Interviewer: What is the target, and where does the binder sit on it?

Designer: It is alpha-ribazole phosphatase from Dyadobacter, or possibly one domain of it. The binder, an antibody Fv, is modelled against a site made of several loops, some helical surface and a little strand. Every structure and binding effect here is computed, with none measured in a laboratory.

Interviewer: The target sequence is MEVYLIRHTTPLLSPGLIYGRTDVPLADTFQEECKAVLAGLPADFDIVYSSPATRCVALAELITDNYMIEHRLQEFDFGEWEGKTWDTVDQAQLHIWMDDFVNVTVPGGESMKLMFARLQEFWAEVRELSHKRVIIVSHAGVIRQILAMIRHIPLNQIFDIQVNYGQTIVELVTESDCD

The starting binder is VH: QVQLVQSGAEVKKPGSSVKVSCKASGYYFMLFDIHWVRQAPGQGLEWIGYIDPIESVMEYNQKFKDKATITADESTNTAYMELSSLRSEDTAVYYCARFSEKSDYWGQGTLVTVSS VL: DIQMTQSPSTLSASVGDRVTITCSASSSVSGLHWYQQKPGKAPKLLIYTSSKLQSGVPARFSGSGSGTEFTLTISSLQPDDFATYYCHQAYNPPLTFGQGTKVEVK

Here is the predicted structure of the unmutated complex.
């Protein structure tokens, strides 16, 4: 199975904004970035999944009229930190989270381990559908964790995986990669 | 407690390259952008570009796009800027900085002198 | 690119004077920062987001303005205030600085 993991295009952000589940507008470069994404996609594919976030749906709509919204593909939930900056969140809570972001739950949000669990459920279902080419339009955090499943990377190394805005990462998935 | 400590002054010949380091401490390096700014002798400040480790993004001022290469090593909490094809006009003090809404932190500056 | 133009380029003043420095942006900016720089030292942030005073900066410094026109004011100049001042927009790449205003002893 060929899997095409696509990160949404460049958002329009305030400096240092924490925005996981928060819906943010796209930069003026949207159309040009989408042209590059579309040029790199196969002529045919079996299914397109999209995060429900507006920044992902906007790209998915240019790929096909028949994409599937998948809520488990939402970005990491930063909970009470959403809309704050790394300077303005509670620094004691940030220290605790940075020391063990795999297991520590962000206040009112999730942990990387909880996010991994919801993505494992989604990934198991995709694998059972016998598709040849799957397109997934989502976020850096989601793509990092799906790559961690495919490549057998520990979650505490998740931020070592680079995923640029508007990047398509292509993986050839076999039974041994997803055991 | 936030500190940015840069590598020492460099004297270089035209056509060579230089790599300036910026070691960060007192904060979580991966969470914040590192910017590079230059100041030629007797001149104002010019923004070169930045690196955002967590978002996997680098941006450059178009003036410096073919001159500067910005990188980071998260294992050592160190940002780097490499200047290529040095010319006498590249003689300047180069600063690294962490810009944020409410506070800024600057390195001490690195003088790069390009002379024959 | 958003051009930042400061006025004046050089200002001669005495201790106790009220000093006003202006900064014009070529197009509207969300907010403006003001820096102080002394010879051989890195710039120091004074005012962020046009009017907010950075912690540890004396109350004689103030900033105002919006859109394209901004001012830095020193209400009563002190000996420590002889320096070069820069305005800076930090929201629209490429990030840009004004050319600087040198405040020197009269």
């Amino acid at each position: 199975m060929e899997v095409y993991l696509i990160r949404h295009t460049t958002p329009l952000l305030s400096p240092g904004l924490i925005y996981g589940r928060t819906d943010v507008p796209l930069a003026d470069t949207f159309q040009e970035e989408c042209k590059a994404v579309l040029a790199g996609l196969p002529a045919d594919f079996d299914i397109v999944y999209s995060s429900p976030a507006t920044r992902c749906v906007a790209l998915a709509e240019l790929i096909t009229d028949n994409y599937m919204i998948e809520h488990r593909l939402q970005e990491f939930d930063f909970g009470e930190w959403e809309g704050k900056t790394w300077d303005t969140v509670d620094q004691a809570q940030l220290h605790i989270w940075m020391d063990d972001f795999v297991n520590v739950t962000v206040p009112g949000g999730e942990s990387m381990k909880l996010m991994f669990a919801r993505l494992q459920e989604f990934w198991a279902e995709v694998r059972e559908l016998s598709h040849k080419r799957v397109i997934i339009v989502s976020h850096a955090g989601v793509i990092r964790q799906i790559l961690a499943m495919i490549r057998h990377i520990p979650l505490n190394q998740i931020f070592d995986i680079q995923v640029n805005y508007g990047q398509t990462i292509v993986e050839l998935v076999t039974e041994s990669d997803c055991d | 407690q936030v500190q940015l400590v840069q590598s020492g002054a460099e004297v270089k010949k035209p056509g060579s390259s230089v790599k300036v380091s910026c070691k960060a401490s007192g904060y979580y390096f991966m969470l914040f952008d590192i910017h590079w700014v230059r100041q030629a002798p007797g001149q104002g400040l010019e923004w070169i570009g930045y690196i955002d480790p967590i978002e996997s993004v680098m941006e450059y001022n178009q003036k410096f796009k073919d001159k500067a290469t910005i990188t980071a090593d998260e294992s050592t909490n160190t940002a780097y800027m490499e200047l290529s094809s040095l010319r006498s006009e590249d003689t300047a003090v180069y600063y690294c900085a962490r810009f944020s809404e409410k506070s800024d932190y600057w390195g001490q500056g690195t003088l790069v002198t390009v002379s024959s | 690119d958003i051009q930042m133009t400061q006025s004046p380029s050089t200002l001669s003043a005495s201790v106790g004077d009220r000093v006003t420095i202006t900064c014009s942006a070529s197009s509207s900016v969300s907010g403006l920062h003001w820096y102080q720089q002394k010879p051989g030292k890195a710039p120091k942030l004074l005012i962020y987001t046009s009017s907010k005073l950075q912690s540890g900066v004396p109350a004689r410094f103030s900033g105002s303005g919006s859109g394209t026109e901004f001012t830095l004011t020193i209400s009563s100049l002190q000996p420590d205030d002889f320096a070069t001042y820069y305005c800076h927009q930090a929201y629209n790449p490429p990030l840009t600085f004004g050319q600087g205003t040198k405040v020197e002893v009269k």

HC and LC mark the heavy and light chains, numbered sequentially along each, and other residues belong to the target. What touches what at first?

Designer: HC Y28, M30, L31 and F32 in CDR-H1 cover a largely hydrophobic patch that includes W86, L94, M98 and F159. CDR-H2 reaches R7, R144 and Q162 to Y165, while CDR-H3 meets D87 and T88. Each mutant is compared with the parent sequence, meaning the best design so far.

Interviewer: Is HC S100L likely to strengthen binding?

Designer: No, it probably weakens it greatly. The serine hydrogen-bonds to D87, and with leucine the model cannot place the binder reliably. A bulky, nonpolar side chain may be a poor neighbour for that carboxylate.

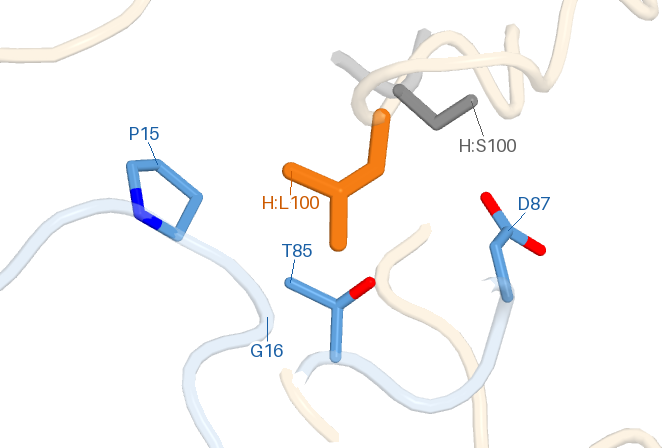
HC S100L near P15, G16, T85 and D87, with the old side chain gray, the new one orange and target residues blue. These views use one predicted model apiece and draw its polar contacts as dashes; a bond that most other predictions lack is treated as absent in the text.

Interviewer: Will the target be bound less tightly after HC D33P?

Designer: No, far more tightly, by prediction, and this becomes the parent sequence. The CDR-H1 aspartate has no stable contact, whereas proline rests against P15 and G16. HC H35 and Y50 also reach P15, and the HC L31 backbone hydrogen-bonds to W86, though HC R98 loses its salt bridge to D87. A compact, uncharged ring plausibly suits this nonpolar stretch of loop.

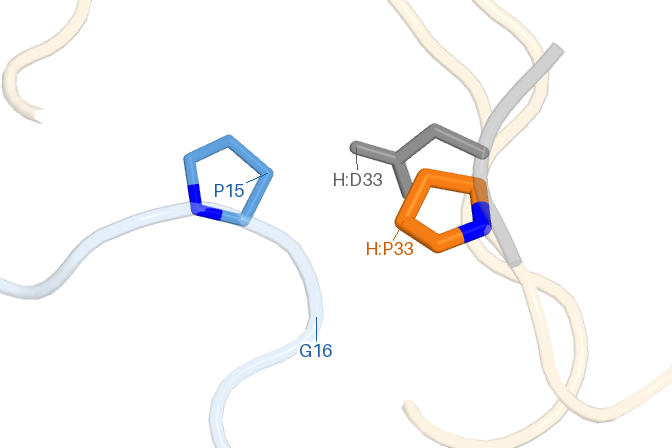
HC D33P beside P15 and G16.

Interviewer: Which binds more tightly, the HC S100K mutant or the parent sequence?

Designer: The parent, by a wide predicted margin. Lysine trades the serine's hydrogen bond for a salt bridge with D87, but HC H35 leaves P15, HC K102 leaves T88, and LC Y91 loses a backbone hydrogen bond with S14. The long side chain may displace its neighbours, outweighing the matched charges.

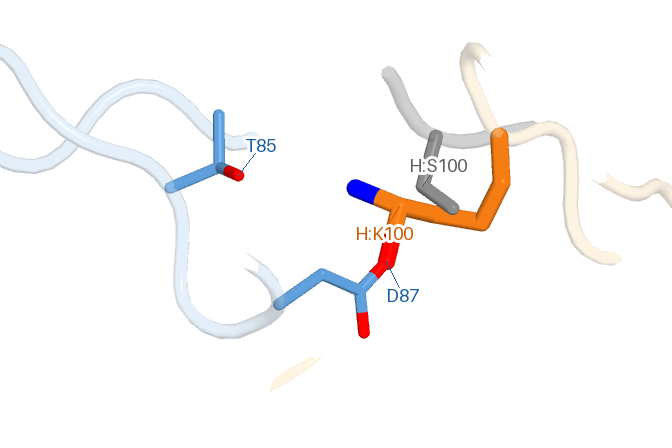
HC S100K with T85 and D87.

Interviewer: Does binding rise after HC E101L?

Designer: No, it is predicted to fall. This CDR-H3 glutamate lies against T88, while leucine touches T85 instead, and HC E55 loses its hold on Y19. The swap may shift the binder without finding a real hydrophobic pocket.

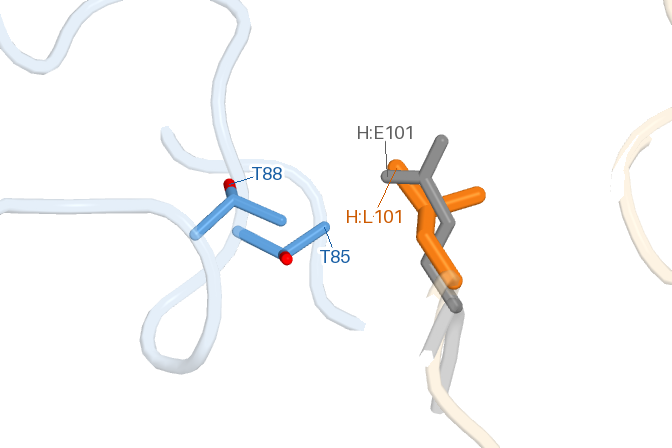
HC E101L with T85 and T88.

Interviewer: What happens to affinity with HC Y28S + HC S56R + HC K102I?

Designer: Predicted affinity falls sharply, and no dependable pose emerges. In the parent, HC Y28 contacts H95 and M98, HC S56 hydrogen-bonds to Q162 and the V163 backbone, and HC K102 touches T88. Losing the ring or crowding the serine's niche could each hurt, but their effects can't be separated.

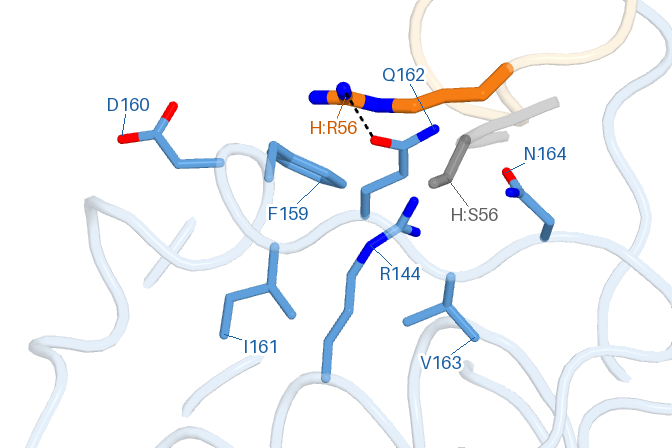
HC S56R with R144 and the stretch from F159 to N164.

Interviewer: Is HC I54T + HC E101D + HC S103Y likely to strengthen binding?

Designer: No, it probably weakens it a great deal. Threonine keeps the backbone hydrogen bond to R144 but loses isoleucine's packing against W86 and F159. The aspartate gives up T88, the tyrosine finds no lasting partner, and HC P33 and H35 leave P15. Reduced hydrophobic contact is a plausible cause, though no single change is isolated.

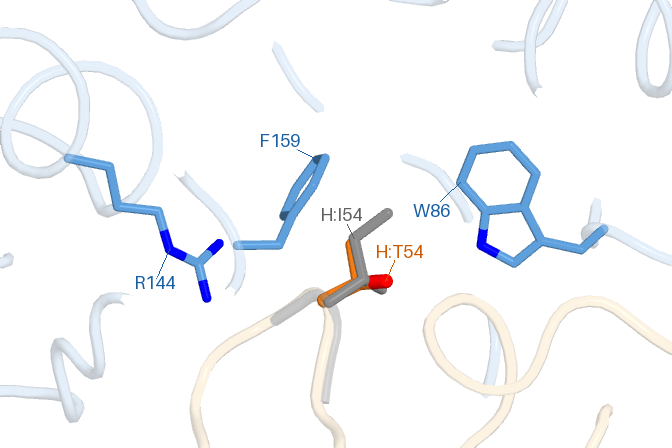
HC I54T with W86, R144 and F159.

Interviewer: Will the target be bound less tightly after HC L31G + HC Y50F + HC S56P?

Designer: Yes, much less tightly in the prediction, which yields no trustworthy pose. Glycine removes the leucine that sits against W86, L94 and M98, proline removes the serine's hydrogen-bonding groups, and the ring beside P15 loses its hydroxyl. Any of these might contribute.

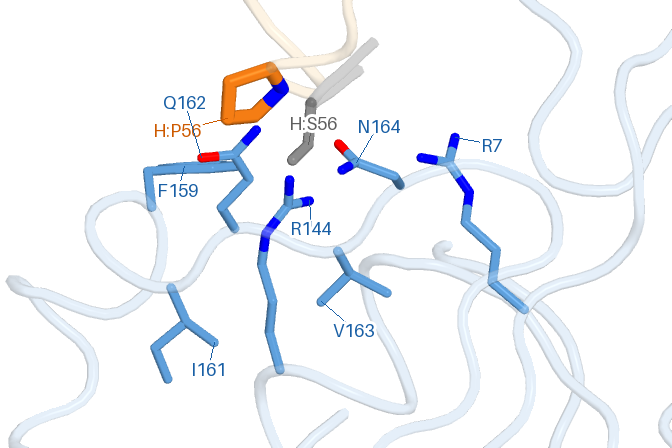
HC S56P among R7, R144, F159 and I161 to N164.

Interviewer: Compare HC L31F with the parent sequence. Which binds more tightly?

Designer: The parent is predicted to, by far. Phenylalanine keeps W86 and M98 and reaches W97 and F159, but loses L94 and the backbone hydrogen bond to W86. Neighbouring HC M30 and I54 also lose packing. The ring seems too large to fit without disturbing them.

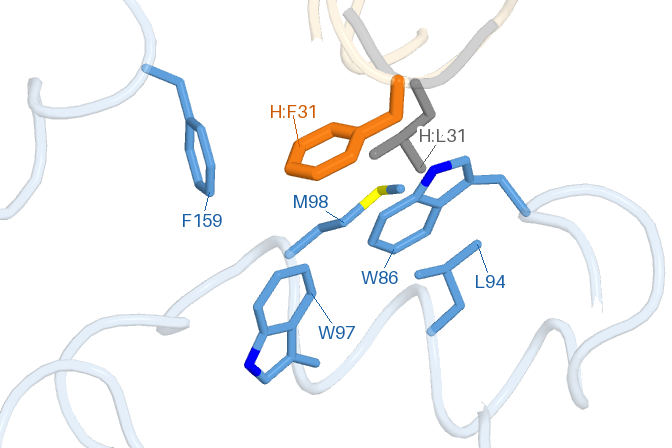
HC L31F among W86, L94, W97, M98 and F159.

Interviewer: Does binding rise after HC E55Q?

Designer: Yes, it rises in the model, giving a new parent sequence. Glutamine keeps the backbone hydrogen bond to R7 but loses glutamate's salt bridge to it and its contacts with Y19. The HC S56 backbone gains a hydrogen bond to R7. Perhaps burying the charge costs more than the salt bridge repays, though the contacts alone don't settle it.

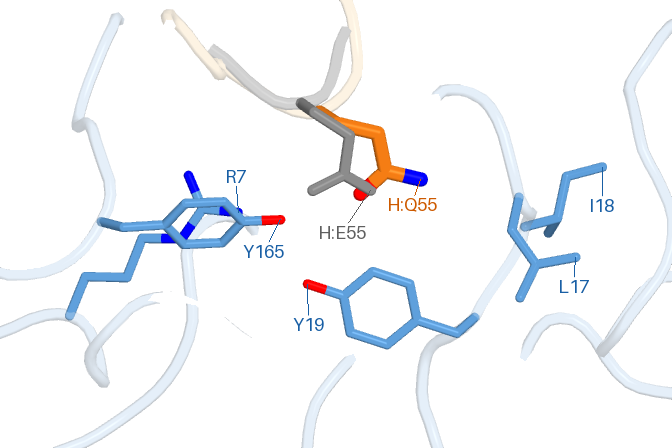
HC E55Q with R7, L17, I18, Y19 and Y165.

Interviewer: What happens to affinity with LC A90L?

Designer: Predicted affinity holds steady, so the parent stays. At this CDR-L3 position both side chains only graze S14 and P15, leaving the added bulk little to do.

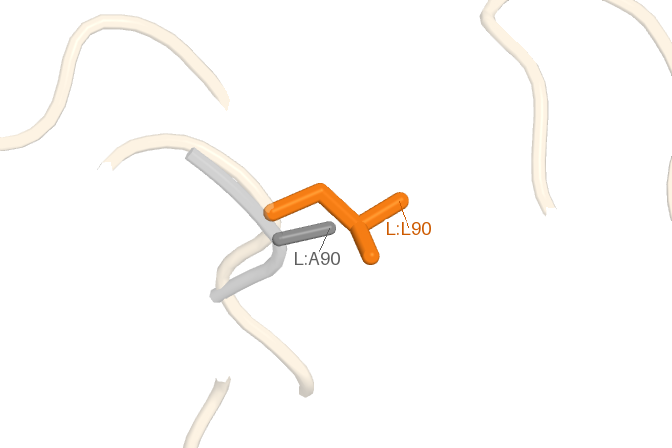
LC A90L, with no target residue near enough to draw.

Interviewer: Is HC V57Y likely to strengthen binding?

Designer: No, it probably weakens it. Tyrosine keeps valine's contact with Y165 and adds T10, but backbone hydrogen bonds from HC P53 to R144 and HC S56 to R7 disappear, and HC I54 leaves W86. The larger ring may nudge CDR-H2 out of place.

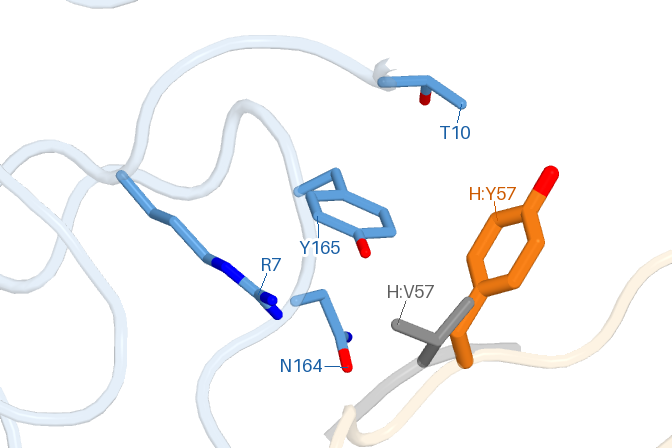
HC V57Y with R7, T10, N164 and Y165.

Interviewer: Will the target be bound less tightly after HC F32I + HC Y50F + HC Q55L?

Designer: Yes, far less tightly, as modelled. Isoleucine only brushes W86 and D87, where the original ring lies firmly. The other two positions keep their contacts with P15 and R7, while HC P33 leaves P15. The missing ring is a suspect, but so is a leucine beside charged R7.

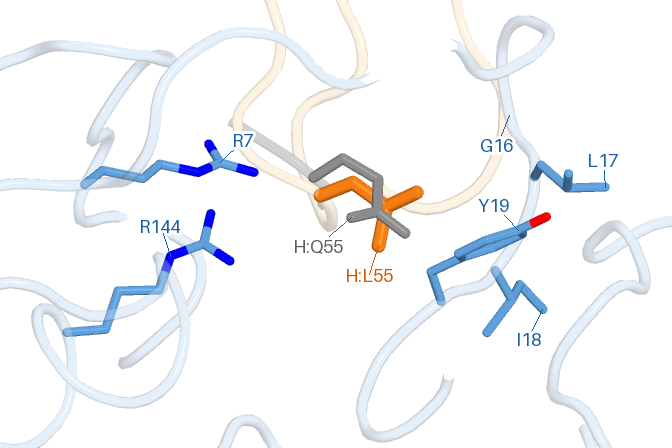
HC Q55L with R7, G16 to Y19 and R144.

Interviewer: Which binds more tightly, HC M30R + HC S100D + LC N92L or the parent sequence?

Designer: The mutant is predicted to, and it becomes the parent. Arginine gives up methionine's contact with M98, keeps F159 and forms a salt bridge with D160. Leucine nestles against L12 and L13, where asparagine hardly reaches L12. The aspartate replaces a hydrogen bond with a like charge beside D87, although the HC E101 backbone now bonds to that residue. The salt bridge and hydrophobic contact look helpful, but the credit belongs to the set.

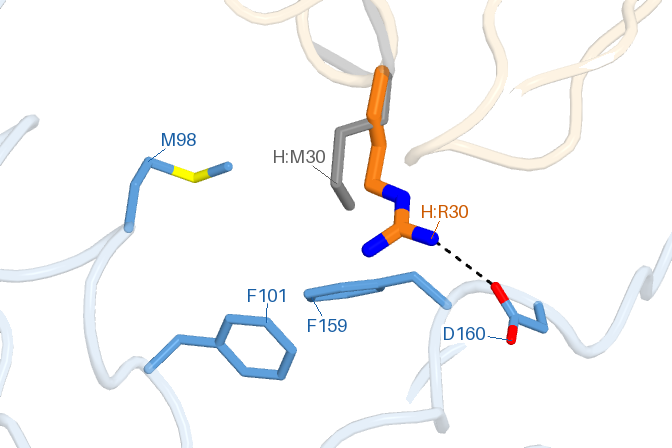
HC M30R with M98, F101, F159 and D160.

Interviewer: Does binding rise after HC Y28F?

Designer: No, it stays flat in the prediction, and tyrosine remains. Phenylalanine loses the hydrogen bond to H95 but still lies against H95 and M98, suggesting the hydroxyl adds little.

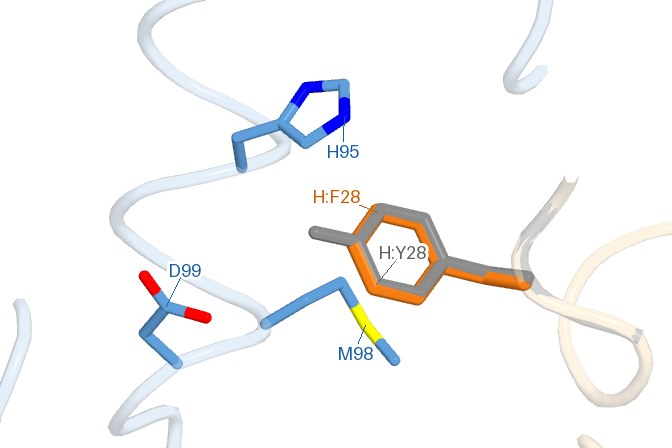
HC Y28F with H95, M98 and D99.

Interviewer: What happens to affinity with HC Y28N + HC P33L + HC Y50E?

Designer: It is predicted to fall steeply, with no reliable placement of the binder. The changes remove the ring against H95 and M98, enlarge the residue beside G16, and replace the ring on P15 with a charge. Each could be costly.

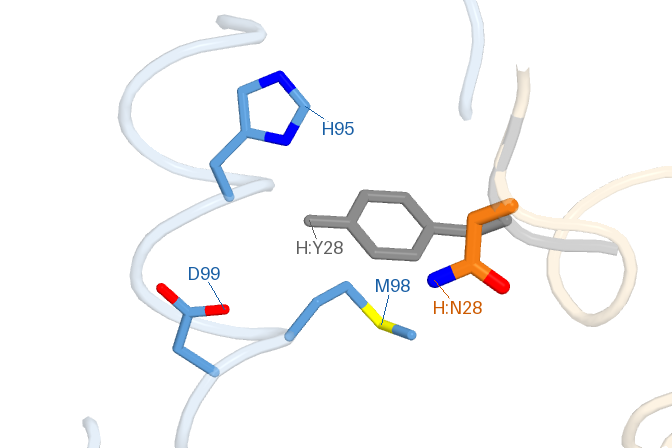
HC Y28N laid onto the parent's pose, with H95, M98 and D99.

Interviewer: Is HC Y28W likely to strengthen binding?

Designer: No, it is probably neutral, so the parent stands. Tryptophan drops the hydrogen bond, keeps the packing on H95 and M98, and adds L94. The position appears to accept different aromatic rings equally well.

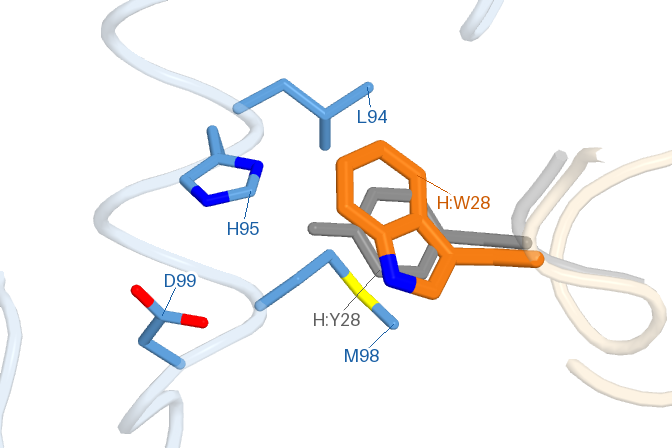
HC Y28W with L94, H95, M98 and D99.

Interviewer: Will the target be bound less tightly after LC Y91R?

Designer: No, about equally tightly in the model, and the change isn't kept. Both residues hydrogen-bond to S14 through their backbone, which may explain the indifference to side chain. HC P33 regains P15 without evident benefit.

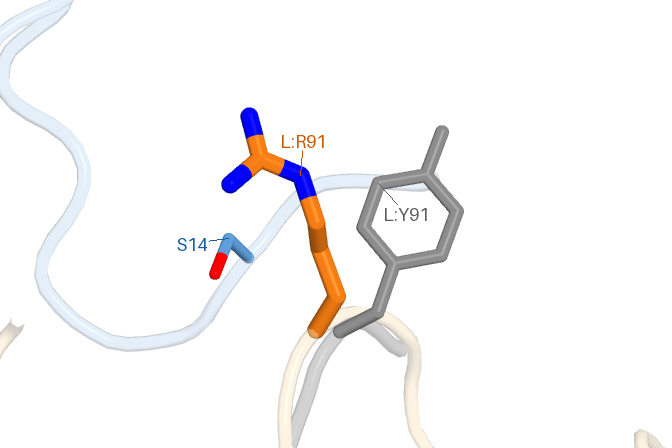
LC Y91R beside S14.

Interviewer: Which design is best overall?

Designer: The one carrying HC M30R + HC D33P + HC E55Q + HC S100D + LC N92L. It is predicted to bind far better than the start, with a confidently modelled interface. Its sequence is VH: QVQLVQSGAEVKKPGSSVKVSCKASGYYFRLFPIHWVRQAPGQGLEWIGYIDPIQSVMEYNQKFKDKATITADESTNTAYMELSSLRSEDTAVYYCARFDEKSDYWGQGTLVTVSS VL: DIQMTQSPSTLSASVGDRVTITCSASSSVSGLHWYQQKPGKAPKLLIYTSSKLQSGVPARFSGSGSGTEFTLTISSLQPDDFATYYCHQAYLPPLTFGQGTKVEVK

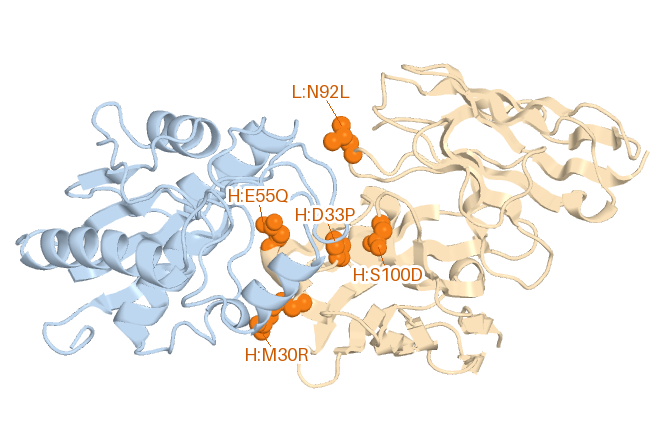
The whole final complex, target pale blue and binder pale orange, with side chains that differ from the start as orange spheres.

Interviewer: So what does this target want from a binder?

Designer: The predictions favor well-fitted nonpolar contacts: an aromatic at HC 28 against H95 and M98, leucine at HC 31 against W86, L94 and M98, and proline at HC 33 by the P15 and G16 loop. In CDR-H2 they favor neutral glutamine at HC 55 near R7 and compact valine at HC 57 against Y165.

With support only from combined changes, they favor keeping HC F32, Y50, I54 and S56, and adding arginine at HC 30 for D160 and leucine at LC 92 for L12 and L13. HC 100 seems to need a short polar residue, while LC 90 and 91 tolerate the swaps tried.

They argue against bigger rings at HC 31 and 57, leucine or lysine at HC 100, and leucine at HC 101. A new salt bridge or extra contact is a poor trade when it unseats the neighbouring residues.